Substitutions in a nanobody modelled against a DprA winged helix domain

A lysine at the end of a short helix, close to the C terminus, stood out at the modelled binding site, where it offered both a positive charge and a long aliphatic stem. The target was a DprA winged helix domain-containing protein from Acidithiobacillus, possibly a single domain of it, and the binder was a 119-residue nanobody (VHH). All structures and effects on binding were computed, and none was measured.

Target sequence: MNKLAAQDRDRILQCLHTMPMTVAQISQQLHLSTARVSGIVQILKSEGLIHAPRCTTGPRGKPVNLWEIHPSLKSPE

Starting nanobody sequence: QVQLVESGGGLVQPGGSLRLSCAASGSSFIIFLMGWYRQAPGEQRESVASMDSDGKAYYADSVKGRFTISRDNAKNTVALQMNSLKPEDTAVYYCHARALASYRVSDYWGQGTQVTVSS

The two are predicted to dock like this:
């Protein structure tokens, strides 16, 4: 596995473990491009590790996804 | 990888109390859920109590009101205070954690500690 790609995946999950975030917020905090964050976020979503059941207000009032750890990871079987 | 170390099991009379403790250790991990399962001879392992990273507790109906789970996120420990123990609580109790480690989310288990409630 590519060590840098695996590090960015873990860093994104750590951010979301702390609180729900948008791609833009993750990008700013980790100093990663929004394109890279968005790509990893889609992979994490497809793996069932995160989801975005809510939106928040983004630039110009446009709704943006608020990503969070999937609740299935936090409940007993 | 995550290692779970349990303590606090033993023999106790009905109506008595025990406190189980479990510590998680390892390199570079995030715990999403931590708690306790138990298994009596000839039975399937069942959930007893768990606490998620937000502090929400989950209890099996059979232990609700008698058992209390607590968690210290800074130390990655979980404790189970077991009061009003009954013979039906006799089982091996296993610490459980669901965690991200080595770039993978997995379930981790302790070695188990025997709890025996003898009339």
């Amino acid at each position: 596995m590519n060590k840098l790609a695996a590090q960015d995946r873990d860093r994104i999950l750590q951010c979301l473990h702390t609180m729900p975030m948008t791609v833009a917020q993750i990008s700013q905090q980790l100093h990663l491009s929004t394109a890279r964050v968005s790509g990893i976020v889609q992979i994490l979503k497809s793996e069932g590790l995160i989801h975005a059941p809510r939106c928040t207000t983004g630039p110009r009032g446009k709704p943006v996804n608020l990503w969070e750890i999937h609740p299935s990871l936090k409940s007993p079987e | 990888q995550v290692q779970l170390v349990e303590s606090g099991g033993g023999l106790v009379q009905p109506g008595g109390s025990l406190r189980l403790s479990c510590a998680a250790s390892g390199s570079s991990f995030i715990i999403f859920l931590m708690g306790w399962y138990r298994q009596a001879p000839g039975e399937q392992r069942e959930s007893v109590a768990s606490m998620d990273s937000d502090g929400k507790a989950y209890y099996a109906d059979s232990v609700k009101g008698r058992f209390t789970i607590s968690r210290d996120n800074a130390k990655n420990t979980v404790a189970l205070q077991m009061n009003s123990l009954k013979p039906e609580d006799t089982a091996v109790y296993y610490c459980h954690a669901r965690a991200l480690a080595s770039y993978r989310v997995s379930d981790y288990w302790g070695q188990g500690t025997q709890v025996t409630v003898s009339s």

Residues were numbered sequentially along each chain, without an antibody numbering scheme. In the starting model, that lysine, Lys74, was met by the binder's Leu33, Asp52 and Asp54. Binder CDR1 also reached target Gln14, His17, Ile69 and Leu73, while CDR3 extended from the short helix to the N-terminal helix bearing target Arg9, Asp10 and Leu13. Each mutant carried one new binder mutation and was compared with the current lead, initially the starting design.

Mutant p.Tyr58Gln, in CDR2, was predicted to bind about as well as the current lead and was not retained. The tyrosine ring had rested against target Pro76, whereas glutamine only grazed Lys74, Ser75 and Pro76. The ring's contact with the proline therefore appeared dispensable.

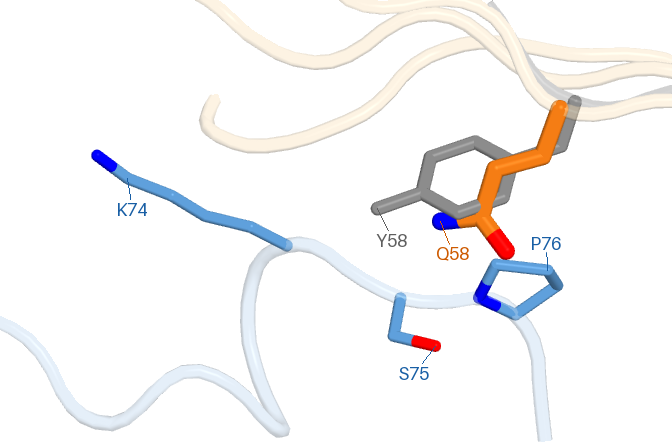
Binder mutation p.Tyr58Gln beside target Lys74, Ser75 and Pro76, with the old side chain in gray, the new one in orange and target residues in blue. These views use one predicted model apiece and draw its polar contacts as dashes; the discussion ignores those that don't recur across predictions.

The p.Phe32His mutant, in CDR1, looked like a large step backward in predicted binding and was discarded. Phenylalanine had lain against target Ile69 and Leu73, but the histidine mutant could not be placed reliably on the target. A polar imidazole was probably a poor partner for these hydrocarbon side chains.

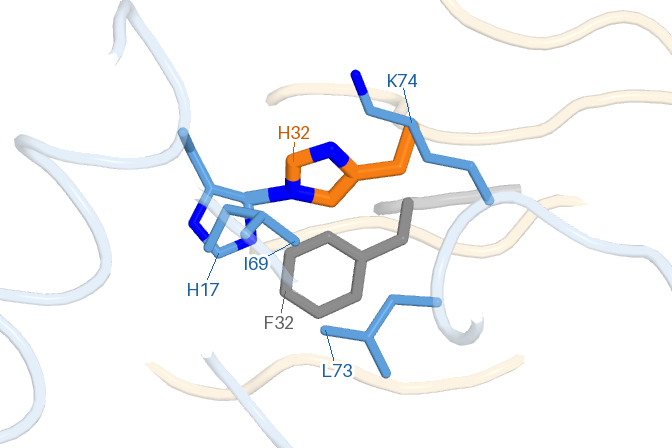
Binder mutation p.Phe32His near target His17, Ile69, Leu73 and Lys74.

With p.Arg104Gln, in CDR3, the modelled grip was about the same, and the current lead stood. Arginine had only brushed target Arg9, and glutamine made no persistent contact, although binder Tyr58 gained a hydrogen bond to the target Lys74 backbone. The charge at this peripheral position seemed to matter little.

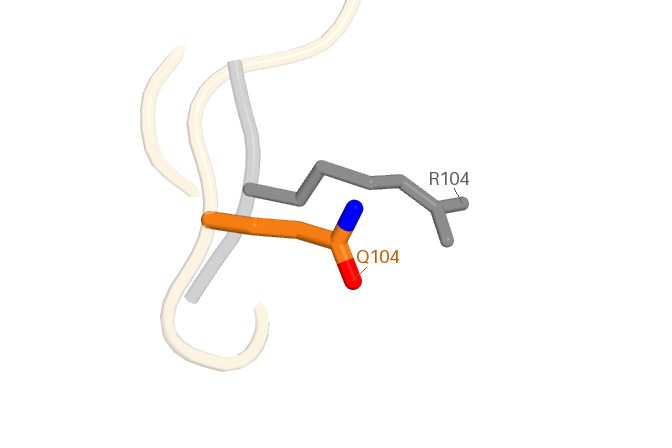
Binder mutation p.Arg104Gln, with no target residue near enough to be drawn.

The CDR3 mutation p.Tyr103Phe left predicted binding as it was and was not adopted. Both rings sat against target Ala6 and Asp10, and both residues formed a backbone hydrogen bond with Arg9. The tyrosine hydroxyl apparently contributed little.

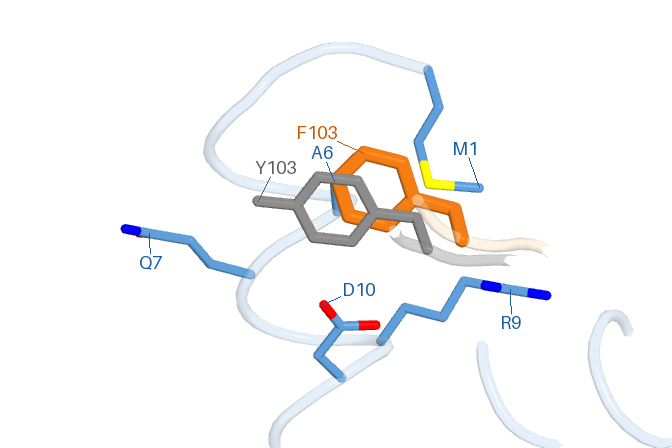
Binder mutation p.Tyr103Phe near target Ala6, Arg9 and Asp10.

Mutant p.Tyr103Gly behaved as an improved binder in the prediction and became the current lead. The ring's contacts with target Ala6 and Asp10 disappeared, but the backbone at this position now formed hydrogen bonds with Asp10 as well as Arg9. Glycine's small size and flexibility may have let CDR3 settle closer to the helix, an advantage that neither aromatic residue offered.

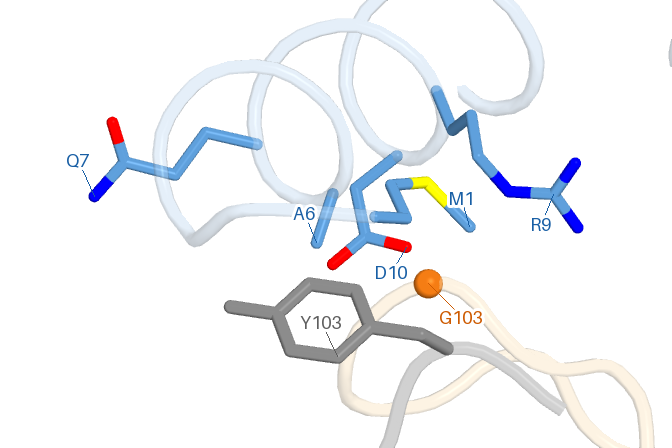
Binder mutation p.Tyr103Gly near target Ala6, Arg9 and Asp10.

The p.Asp54Glu mutant, in CDR2, showed no clear computed gain or loss and was set aside. Either acid formed a salt bridge with target Lys74, and binder Tyr58 picked up contact with target Ser75. The flexible lysine could presumably accommodate a partner one methylene longer.

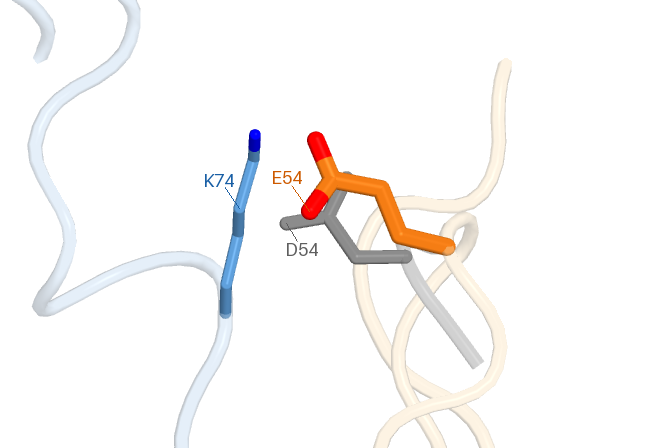
Binder mutation p.Asp54Glu beside target Lys74.

With p.Arg98Trp, in CDR3, the binder was predicted to grip far less well, and arginine was kept. It had hydrogen-bonded to the backbone of target Ser72 and Ser75 while lying along Leu73, whereas the mutant had no dependable bound arrangement. Backbone carbonyls at the end of a helix suit a guanidinium group, and a rigid indole probably could not reproduce that pattern of donors.

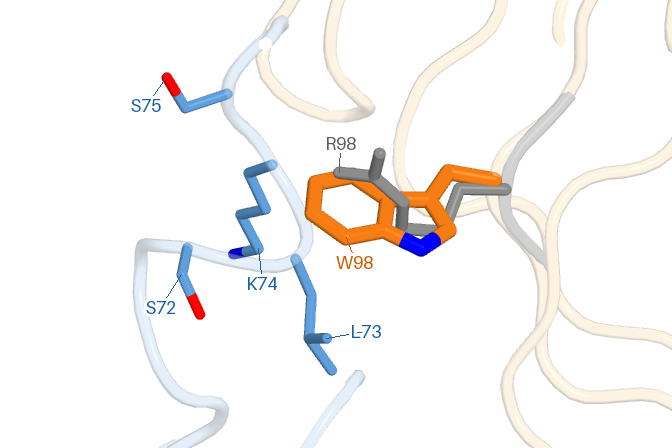
Binder mutation p.Arg98Trp, with the mutant superimposed on the earlier design's pose, near target Ser72, Leu73, Lys74 and Ser75.

The CDR2 mutation p.Asp52Gln loosened the predicted hold and was dropped. Glutamine kept aspartate's contact with target Lys74 and added a hydrogen bond to its backbone, but the salt bridge from binder Asp54 to that lysine was lost. The longer side chain may have won its new bond at the expense of its neighbour's.

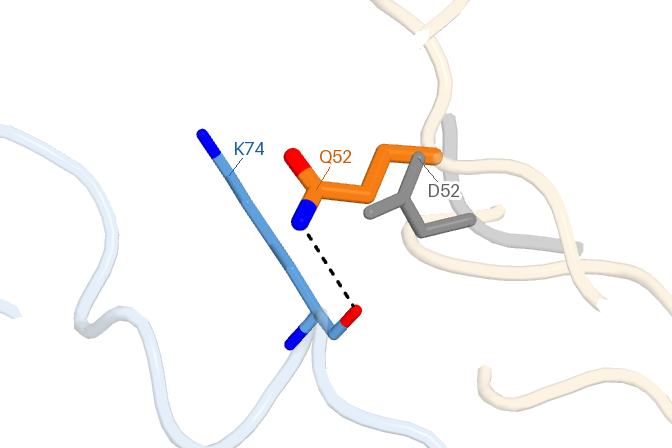
Binder mutation p.Asp52Gln beside target Lys74.

Mutant p.Asp52Tyr behaved as a severely compromised binder in the model and was not pursued. Aspartate had fitted against target Lys74, but with tyrosine the position of the nanobody became uncertain. Together with the glutamine result, this suggested that there was little room beside the lysine.

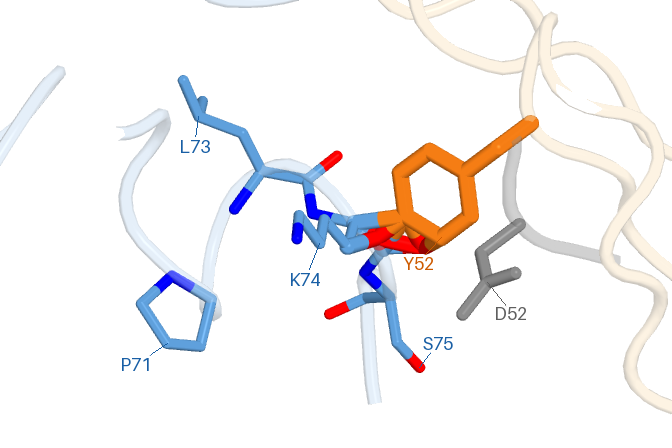
Binder mutation p.Asp52Tyr near target Pro71, Leu73, Lys74 and Ser75.

The p.Ser50Thr mutant, in CDR2, was a step backward in computed binding, so serine remained. In the current lead, serine sat against target Pro76. Threonine made only marginal contact there, and binder Val105 lost its contact with target Leu73. The added methyl group may have shifted the way the nanobody was seated.

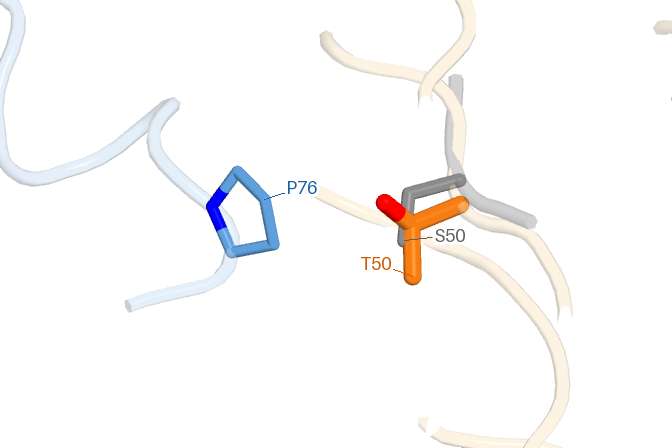
Binder mutation p.Ser50Thr beside target Pro76.

With p.Leu33Met, in CDR1, the predicted grip was weaker, and the current lead was unchanged. Methionine touched target Lys74, Ser75 and Pro76 just as leucine had, but binder Ser50 no longer rested on Pro76. Branched leucine possibly matched this stretch better than a longer, more flexible chain.

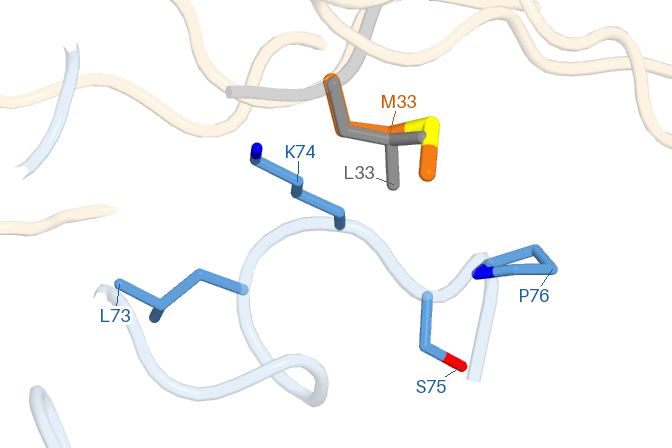
Binder mutation p.Leu33Met near target Leu73, Lys74, Ser75 and Pro76.

The CDR3 mutation p.Val105Ile reduced predicted binding and was not retained. Both residues contacted target Leu49 and Leu73, so the contacts did not explain the loss. Valine may already have filled the available space.

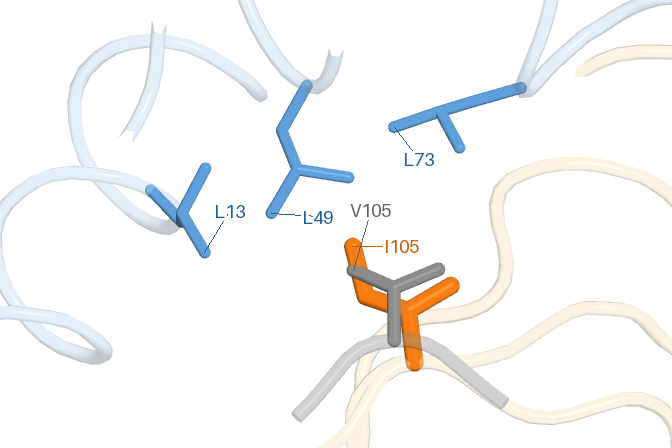
Binder mutation p.Val105Ile near target Leu13, Leu49 and Leu73.

Mutant p.Ser53Leu, in CDR2, was modelled as a much poorer binder and was discarded. Serine had only skirted target His17 and Lys74, yet leucine left the complex without a reliable geometry. Even a lightly contacting position could apparently be too confined for a bulky hydrophobic group.

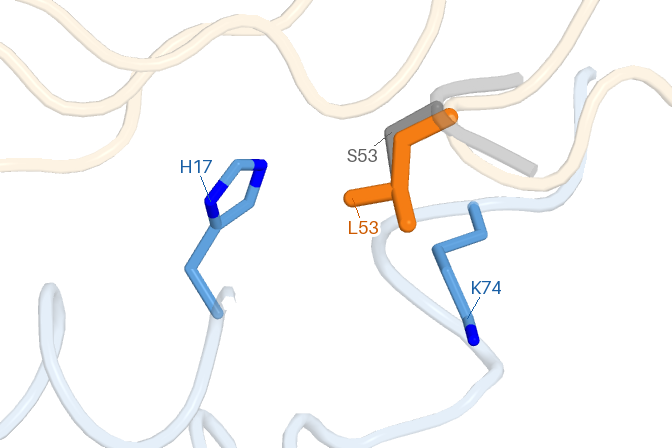
Binder mutation p.Ser53Leu near target His17 and Lys74.

The p.Ala57Thr mutant, in CDR2, looked like an improvement in predicted binding and became the current lead, now carrying both Gly103 and Thr57. Neither alanine nor threonine made lasting contact with the target, so the contacts gave no explanation. An indirect effect on the shape of CDR2 was possible but was not demonstrated.

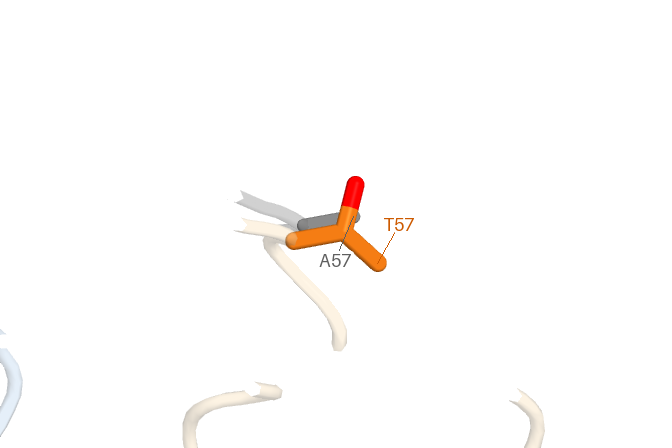
Binder mutation p.Ala57Thr, with no target residue near enough to be drawn.

With p.Leu33Trp, the computed grip was far worse, and leucine was kept. It had nestled against target Lys74, Ser75 and Pro76, whereas no trustworthy complex emerged with tryptophan. As methionine had also fared worse, the position seemed to require a particular size and shape beyond hydrophobicity alone.

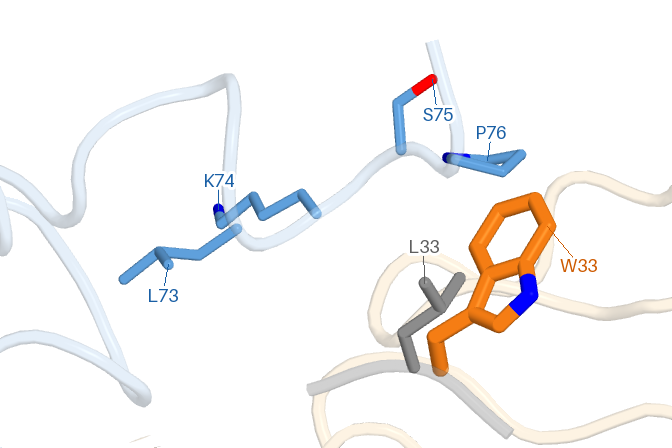
Binder mutation p.Leu33Trp near target Leu73, Lys74, Ser75 and Pro76.

The mutation p.Asp52Asn tightened the predicted hold and was carried into the current lead. Asparagine preserved the contact with target Lys74 and added a hydrogen bond to its backbone, while binder Phe32 also came to rest against the lysine. Glutamine had made a similar bond, but this time the salt bridge from binder Asp54 survived. The likely advantage was an amide donor on a side chain no longer than aspartate.

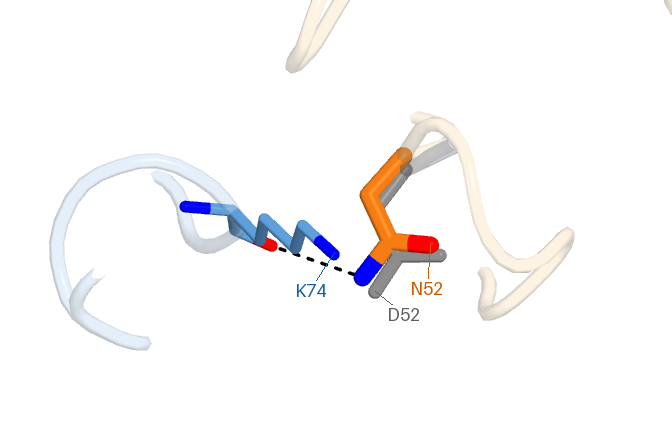
Binder mutation p.Asp52Asn beside target Lys74.

Mutant p.Phe32Leu behaved as roughly equivalent to the current lead in the prediction and was not adopted. Phenylalanine had touched target His17, Ile69, Leu73 and Lys74, of which leucine retained only Leu73. Binder Arg98 exchanged its hydrogen bond to the target Ser72 backbone for one to Leu73, and binder Leu100 lost contact with target Asp10. Since leucine was tolerated and histidine was not, nonpolar character seemed more important here than an aromatic ring.

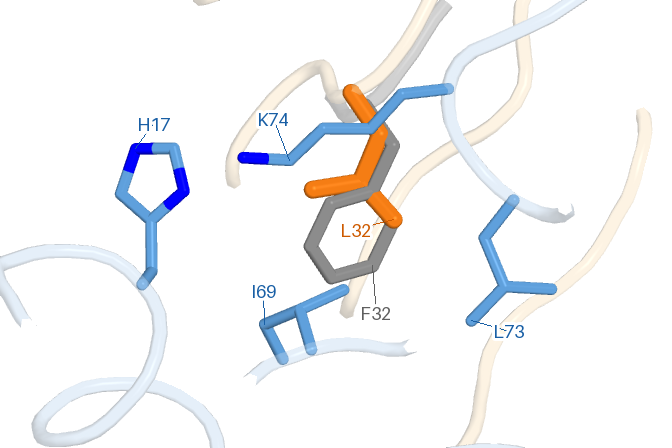
Binder mutation p.Phe32Leu near target His17, Ile69, Leu73 and Lys74.

The p.Ser102Asn mutant, in CDR3, made little difference to computed binding, and serine remained. Serine had formed a backbone hydrogen bond with target Asp10, whereas asparagine only brushed Ala6 and Asp10. That bond alone did not appear to be decisive.

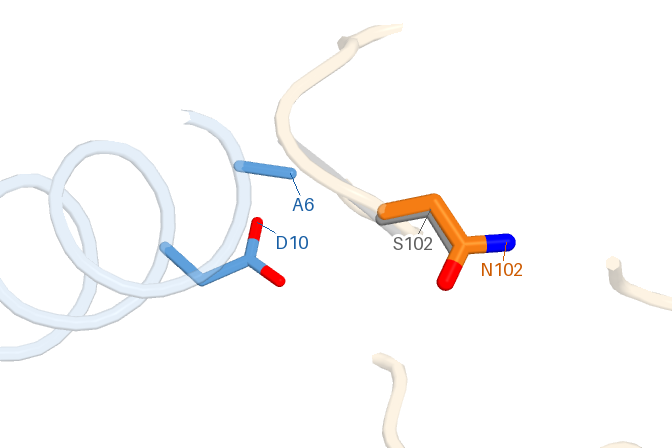
Binder mutation p.Ser102Asn near target Ala6 and Asp10.

With p.Gly103Tyr, which restored the starting residue, the predicted grip was weaker, and glycine was kept. The ring lay against target Ala6, Gln7 and Asp10, and the backbone hydrogen bond with Arg9 persisted. However, both this position and binder Ser102 lost their backbone bonds with target Asp10, and binder Phe32 lost contact with target Lys74. This supported the inference that the ring hindered a close approach of the CDR3 backbone.

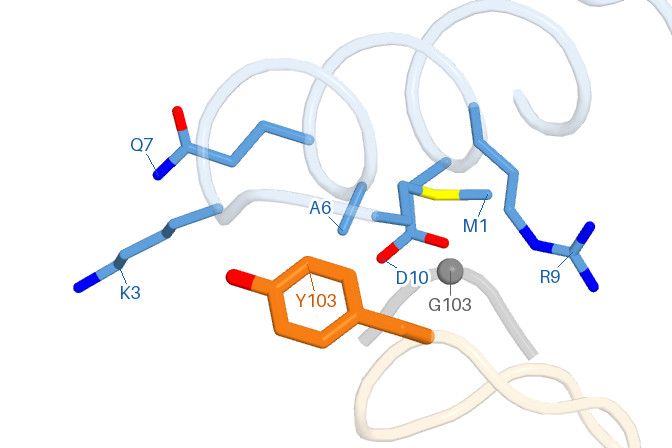
Binder mutation p.Gly103Tyr near target Ala6, Gln7, Arg9 and Asp10.

The best design overall combined p.Asp52Asn, p.Ala57Thr and p.Tyr103Gly. It was predicted to bind far better than the starting nanobody, and its interface was modelled with confidence.

Final nanobody sequence: QVQLVESGGGLVQPGGSLRLSCAASGSSFIIFLMGWYRQAPGEQRESVASMNSDGKTYYADSVKGRFTISRDNAKNTVALQMNSLKPEDTAVYYCHARALASGRVSDYWGQGTQVTVSS

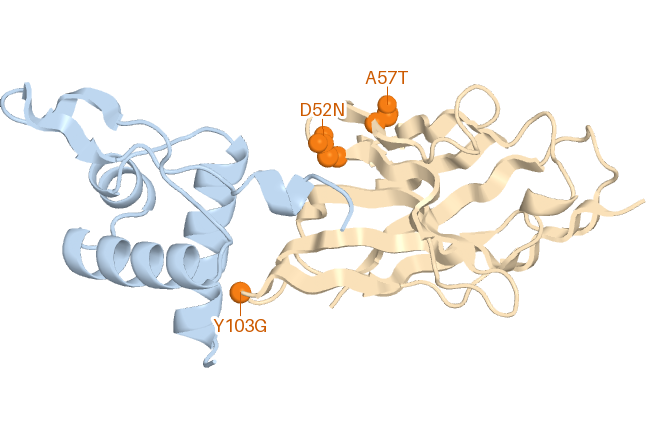
The whole final complex, with the target in pale blue, the binder in pale orange and the side chains that differ from the start as orange spheres.

Taken together, the predictions favored a closely fitted set of partners around target Lys74 and its neighbours. These were a short amide, asparagine, at binder position 52 for the lysine backbone, an acid of either length at 54 for its charge, and arginine at 98 for the backbone of target Ser72 and Ser75. Nonpolar contacts were best supplied by phenylalanine or leucine at binder position 32 near target Leu73, leucine at 33 against Ser75 and Pro76, and valine at 105 against Leu49 and Leu73. Binder Ile30 and Leu100 also contacted the target but were not varied.

Along the N-terminal helix, the predictions favored glycine at binder position 103, whose backbone bonded with target Arg9 and Asp10, over an aromatic ring. Threonine was preferred to alanine at 57 for reasons that remained unclear, and positions 58, 102 and 104 tolerated the polar replacements tried. The changes to avoid, according to the models, were histidine at 32, tryptophan in place of the arginine at 98, and longer or bulkier side chains at 33, 50, 52, 53 and 105, where even one extra carbon could weaken predicted binding.